The target is a VHS domain-containing protein from the fish Astyanax mexicanus, and the sequence shown may be just one domain of it. Its binding site is a largely helical surface, with an adjoining loop, where hydrophobic side chains lie among basic ones. The binder is a nanobody of 118 residues, numbered sequentially rather than by an antibody scheme. Every structure and binding verdict here is computed, not measured.

Target sequence: MEFLIGNPFSTPVGQRIEYATSSSLPSEDWGLNMEICDIVNETEEGPKDAVRAIKKRIVGNRNFREVMFALTVSSFLYSLHSS

Starting nanobody: QVQLVQSGGGLVQAGGSLRLSCAASVRFSYIALMGWYRQAPGKQRELVADIIGRGLILYADSGKGRFTISRDNAKNTVYLQMNRLKPEDTAVYYCHALVIYGGLYEAWGQGTQVTVSS

Predicted starting complex, target first:
């Protein structure tokens, strides 16, 4: 399935998640994470695109900072979508 | 090392239901992602469902609307409820986790056979 859907970082929301989860960031950026939440809600595909990008940042990734940043993004998205 | 112990599965008629369980040996706070994959004979292992972080869920298209992933944080256990089973769902189902305890690594359950007869 993954070979058919392309790069999760190439979607509008995916690009923002890639940036917000870069190990080059000094720390978690709440402003970027809130912006991602806004972008996710702009399209019907936004939520799926976000989860796929977060998964790409987590699975198989040895960079602990990127993984932890991605988990923070997931927590922001979970809080908004489950409420 | 984190262990994932699966239970459930078996033989069921088409249209039936099964619930798979997977208990982790660590708290979910040490697990970044947990979910289910399946592998049918002669096919590649494919995603069924994931839970990421606090509870973001992703379903693969093949089981969408029929399968529900859930978890019990107190028991460190993830479930896959499979309803309206079809013969095409016949596969070995594997619990999967990306663990952030003692490093960053993948853990897999032992596999559970699900066989759906017509």
């Amino acid at each position: 399935m993954e070979f058919l859907i392309g790069n999760p970082f190439s979607t509008p929301v995916g690009q923002r998640i890639e940036y917000a989860t870069s190990s080059s960031l000094p720390s978690e950026d709440w402003g970027l994470n809130m912006e991602i939440c806004d972008i996710v809600n702009e399209t019907e595909e936004g939520p799926k695109d976000a989860v796929r990008a977060i998964k790409k940042r987590i699975v198989g990734n040895r960079n602990f900072r990127e993984v932890m940043f991605a988990l923070t993004v997931s927590s922001f998205l979970y809080s908004l979508h489950s409420s | 090392q984190v262990q994932l112990v699966q239970s459930g599965g078996g033989l069921v008629q088409a249209g039936g239901s099964l619930r798979l369980s997977c208990a982790a040996s660590v708290r979910f706070s040490y697990i970044a992602l947990m979910g289910w994959y399946r592998q049918a004979p002669g096919k590649q292992r494919e995603l069924v469902a994931d839970i990421i972080g606090r509870g973001l869920i992703l379903y693969a298209d093949s089981g969408k609307g029929r399968f529900t992933i859930s978890r019990d944080n107190a028991k460190n256990t993830v479930y896959l409820q499979m309803n309206r089973l079809k013969p095409e769902d016949t596969a070995v189902y594997y619990c999967h986790a990306l663990v952030i305890y003692g490093g960053l690594y993948e853990a897999w359950g032992q596999g559970t056979q699900v066989t759906v007869s017509s």

The first candidate combines A32V, L33F and D50G. In the nanobody's CDR1, A32 rests against the target's L71 and L33 against its K55, while D50 in CDR2 forms a salt bridge with that same lysine. The bottom line is poorer predicted binding than the starting design. No reliable bound arrangement emerges. Glycine cannot keep the salt bridge, and the larger CDR1 residues may crowd the interface, but their effects cannot be separated.

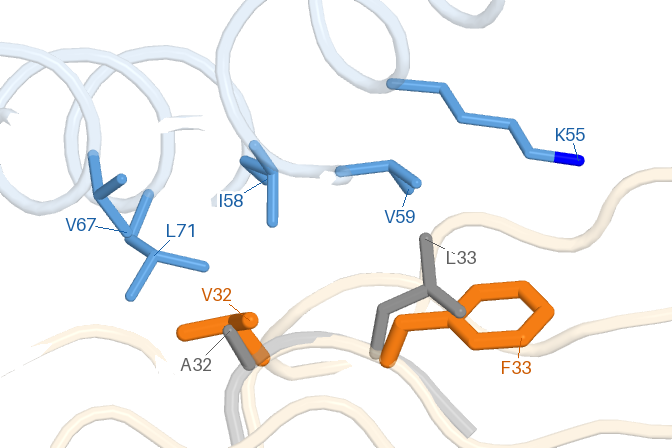
L33F and A32V, overlaid on the earlier pose near target K55, I58, V59, V67 and L71, with old side chains gray, new ones orange and target residues blue. Each close-up shows one of several predicted models, with close polar atoms joined by dashes; some don't hold up in repeat predictions, and the text doesn't count them.

The next candidate carries A32F, R54N and E106Y. Besides the alanine beside target L71, it replaces a CDR2 arginine that lies against target S75 and Y78 and hydrogen-bonds to S79, and a CDR3 glutamate that grazes target V59. Together the mutations are predicted to destabilize the complex, and the nanobody's placement becomes uncertain. The aromatic rings may need more room than is available, though no single change can be blamed.

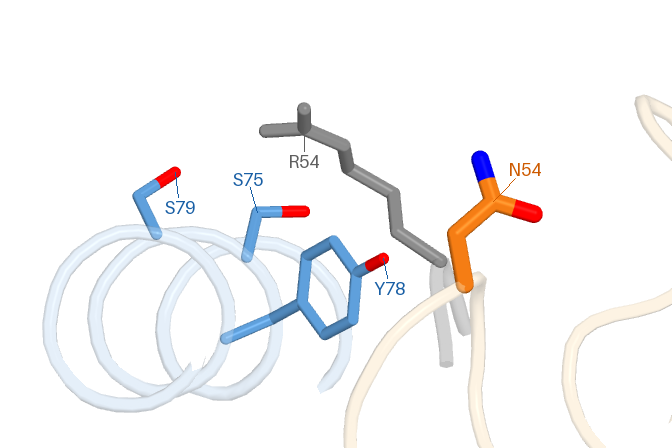
R54N, overlaid on the earlier pose, with target S75, Y78 and S79.

L33T, R54S and L98K alter all three CDRs, where the original residues meet target K55, the S75 to S79 stretch, and I58, respectively. One would expect this variant to bind more weakly than the starting design. It has no dependable pose. Placing a lysine against hydrophobic I58, on an already basic surface, is one plausible cost among several.

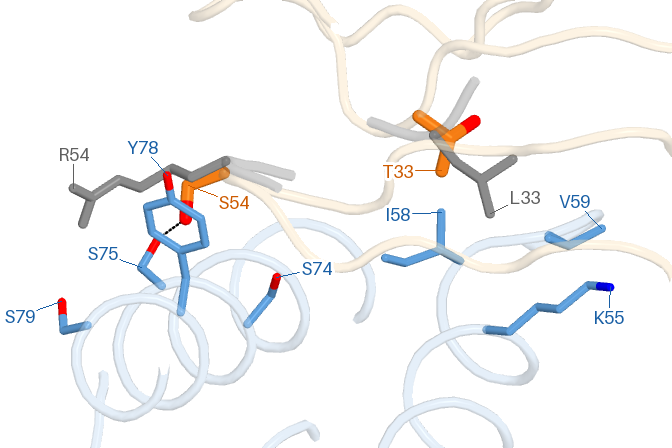
R54S and L33T with target K55, I58, V59, S74, S75, Y78 and S79.

D50G, L58G and L104V shorten the aspartate paired with target K55, a CDR2 leucine touching target V51, and a CDR3 leucine touching target R62 and V67. The net prediction is poorer binding, with no well-defined complex. Giving up a charge pair and hydrophobic surface at once probably leaves too little to hold the partners together.

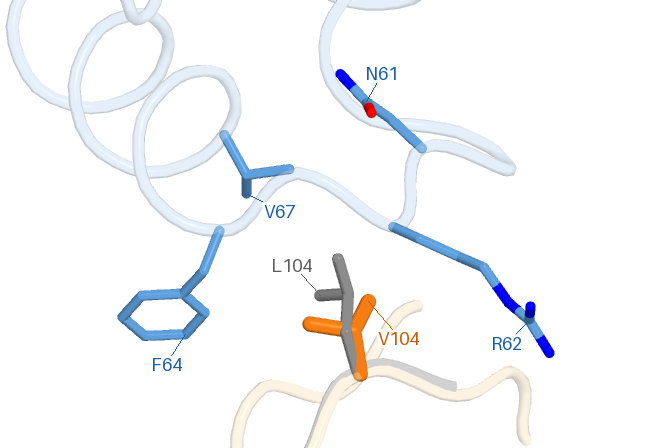
L104V, overlaid on the earlier pose, with target N61, R62, F64 and V67.

R54A, on its own, trims the arginine that reaches target S75, Y78 and S79. The modelled complex is about as stable as before, and the starting design remains the best design so far. Alanine still touches Y78, although the other contacts at this position go, as do those of nanobody I52 with target I54 and nanobody L104 with target R62. The arginine's hydrogen bond seems dispensable, perhaps because water serves an exposed polar group equally well.

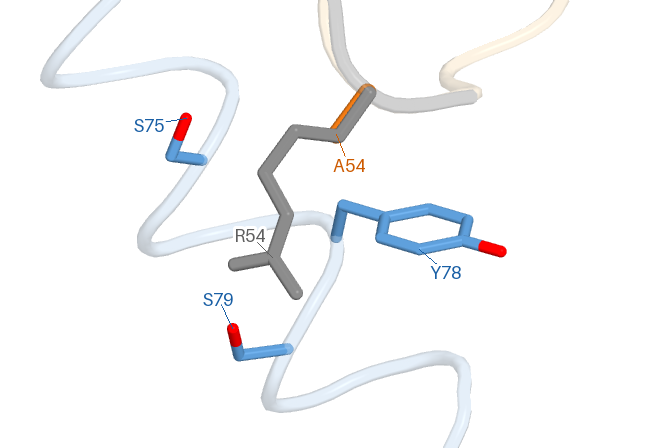
R54A with target S75, Y78 and S79.

A32V is also tried singly, enlarging the residue that meets target L71. The variant is expected to bind about as tightly as the starting design and is not kept. Valine maintains the L71 contact, while nanobody L104 leaves target R62 and V67, and nanobody K64 moves away from the like-charged target K48. These shifts may offset one another. Valine alone evidently does not account for the first candidate's result.

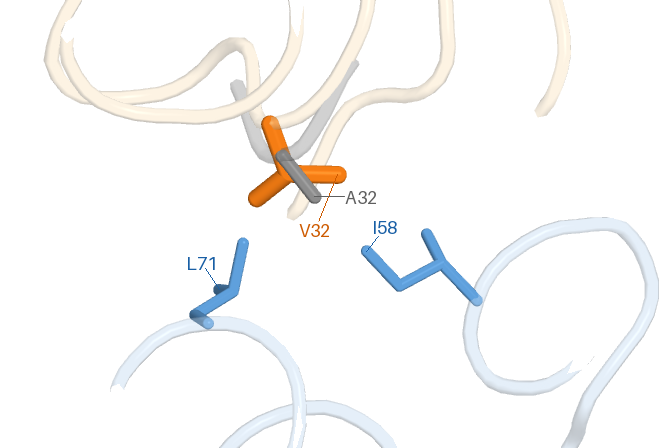
A32V with target I58 and L71.

L56W replaces a CDR2 leucine nestled among target V51, S74, L77 and Y78. The bottom line is weaker predicted binding, and no trustworthy pose is found. Leucine appears to fit this mostly hydrophobic hollow already, and a broad, rigid indole is probably too large for it, however suitable its chemistry.

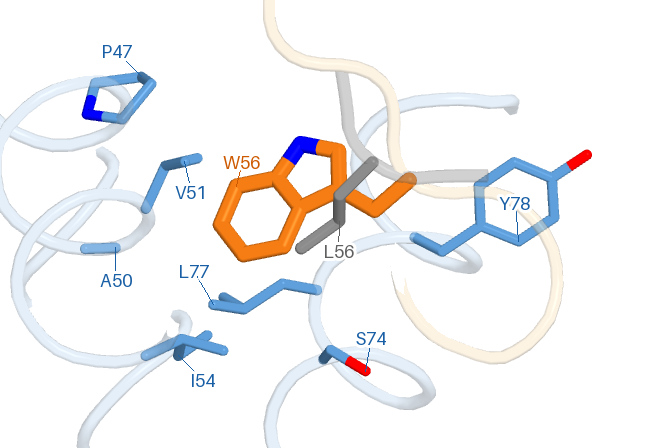
L56W with target P47, A50, V51, I54, S74, L77 and Y78.

G55T adds a side chain to the neighboring CDR2 glycine, which only brushes target Y78. The computed outcome is a less stable complex, without a settled binding geometry. So light a contact does not explain the loss. Glycine may instead permit a backbone turn that β-branched threonine resists, holding nanobody L56 in position.

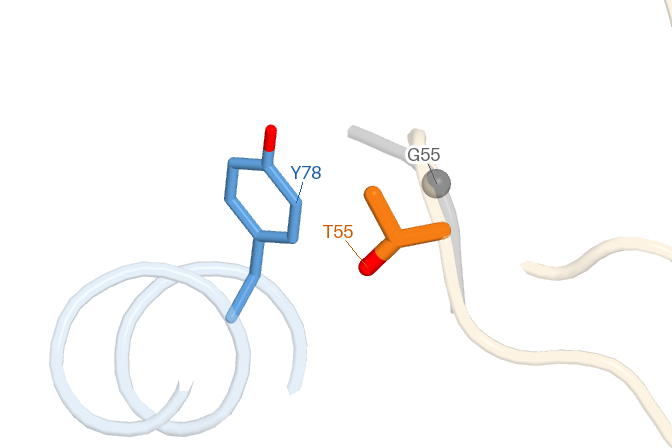
G55T with target Y78.

G53R changes another CDR2 glycine, this one in faint contact with target L71 and S74. One would expect weaker binding than with the best design so far. The nanobody cannot be placed with confidence. The loop may pass too close to the helix to admit a long side chain, or it may depend on glycine's flexibility.

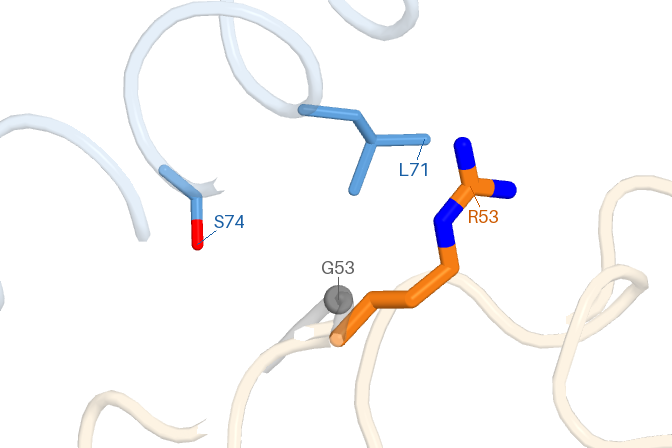
G53R with target L71 and S74.

D50T exchanges the aspartate paired with target K55 for a neutral residue of similar size. The verdict is poorer predicted binding, again without a credible pose. A hydroxyl can accept a hydrogen bond but cannot balance the lysine's charge. This single mutation suggests that the salt bridge matters, in keeping with both candidates that contain D50G.

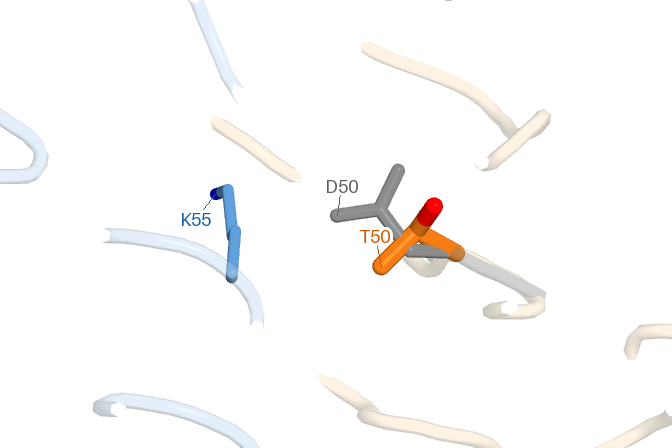
D50T with target K55.

G53H puts an imidazole ring at the glycine that skirts target L71 and S74. It is predicted to destabilize the complex, whose arrangement is left unresolved. Histidine is shorter than arginine and mostly uncharged, so their shared result points toward bulk or backbone strain rather than charge alone.

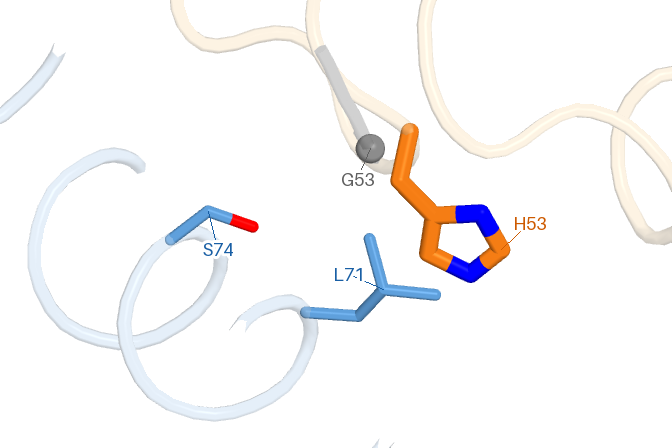
G53H with target L71 and S74.

The next candidate combines I52V, R54A and Y101G. Nanobody I52 lies against target I54 and K55, and nanobody R54 against target S75 and Y78, with its hydrogen bond to S79. Y101 in CDR3 has no persistent contact. This variant is expected to bind more tightly and becomes the best design so far, with all three mutations carried forward.

Nanobody V52 now touches target V51. Nanobody A54 lies against target S75 and Y78 and makes a backbone hydrogen bond to S74, while G101 stays clear of the target. In CDR3, L98 moves from target I58 to V59, and L104 trades target R62 for I58. Nanobody K64 also leaves the vicinity of target K48. Smaller side chains may let the loops settle more comfortably, but R54A alone makes little difference, and the credit cannot be assigned to any one mutation.

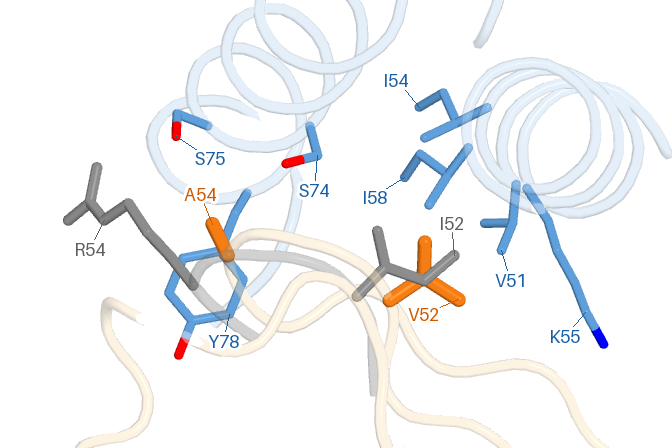
I52V and R54A with target V51, I54, K55, I58, S74, S75 and Y78.

L98P alters the CDR3 leucine that now rests on target V59. The bottom line is poorer predicted binding than the best design so far. Proline touches target I58, and the whole pose shifts. Nanobody D50 gains packing against target K55, and L56 reaches target V40 and P47, but A32 loses target L71, and A54 loses target S75 and its hydrogen bond to S74. Proline's constrained backbone and missing amide hydrogen may distort the base of CDR3 and reorient the nanobody.

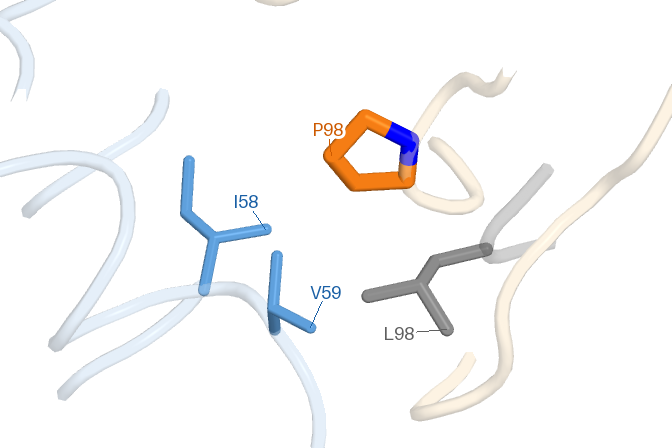
L98P with target I58 and V59.

L98T replaces the same leucine, beside target V59, with a small, β-branched polar residue. The outcome is a large predicted stabilization of the complex, and this candidate becomes the best design so far. Threonine lies against target I58. Nanobody L33 gains target I58 and V59, D50 packs against target K55, and L104 gives up target I58. Proline also reaches I58, so that contact cannot be the whole explanation. More likely, threonine makes room for L33 while preserving a normal backbone.

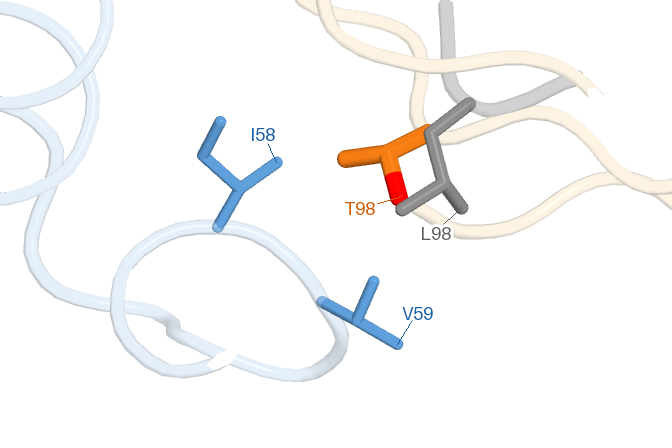
L98T with target I58 and V59.

L33R changes the CDR1 leucine that now spans target K55, I58 and V59. One would expect far weaker binding than with the best design so far. No convincing complex is obtained. Arginine would bring a positive charge next to K55 and into a hydrophobic patch, probably combining repulsion with the cost of shedding water.

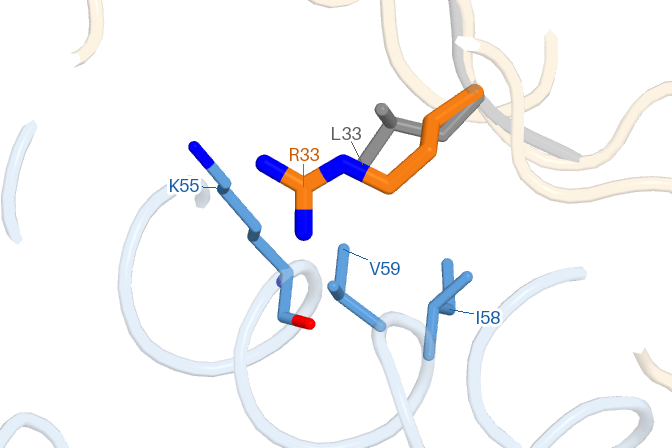
L33R, overlaid on the earlier pose, with target K55, I58 and V59.

Y59L replaces a CDR2 tyrosine that only glances off target K48. Predicted binding is essentially unaffected, and the mutation is not kept. Leucine makes the same marginal contact, as befits a position at the rim of the interface.

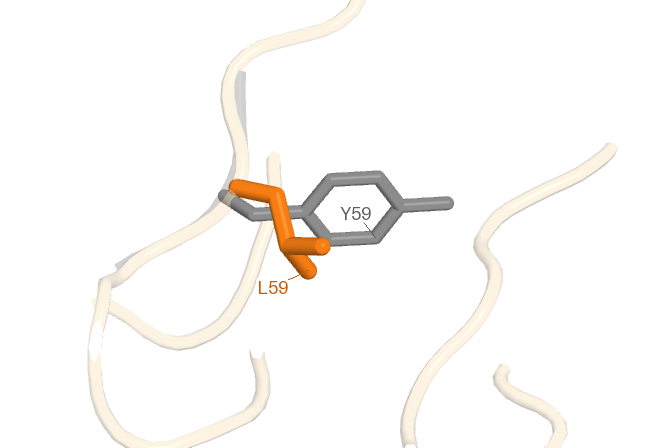
Y59L, with no target residue close enough to be drawn.

The best design overall carries I52V, R54A, L98T and Y101G. It is predicted to bind far better than the starting nanobody, and its interface is modelled with confidence.

Final nanobody: QVQLVQSGGGLVQAGGSLRLSCAASVRFSYIALMGWYRQAPGKQRELVADIVGAGLILYADSGKGRFTISRDNAKNTVYLQMNRLKPEDTAVYYCHATVIGGGLYEAWGQGTQVTVSS

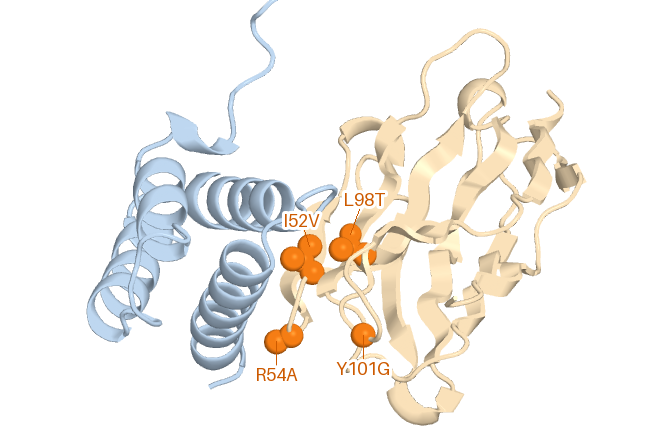
The whole final complex, with the target pale blue, the nanobody pale orange and the side chains that differ from the start as orange spheres.

The predictions favor a binder that meets this target's hydrophobic patches with modestly sized side chains and its lysines with acids. Target K55 is best served by an aspartate at nanobody position 50, supported by a hydrogen bond from framework Y37. Target I58 and V59 suit leucine at nanobody position 33 together with threonine at 98, the clearest single gain. The hollow formed by target V51, S74, L77 and Y78 suits leucine at nanobody position 56, with glycines at 53 and 55 and small residues at 52 and 54 around it.

Further contacts complete the final model, although their individual worth is not established. Nanobody A32 meets target L71, L104 covers target R62, F64 and V67, D61 forms a salt bridge with target K48, and E106 hydrogen-bonds to the backbone of target G60. In the nanobody, the predictions argue against a positive charge at 33, removal of the acid at 50, added bulk at 53, 55 or 56, and proline at 98.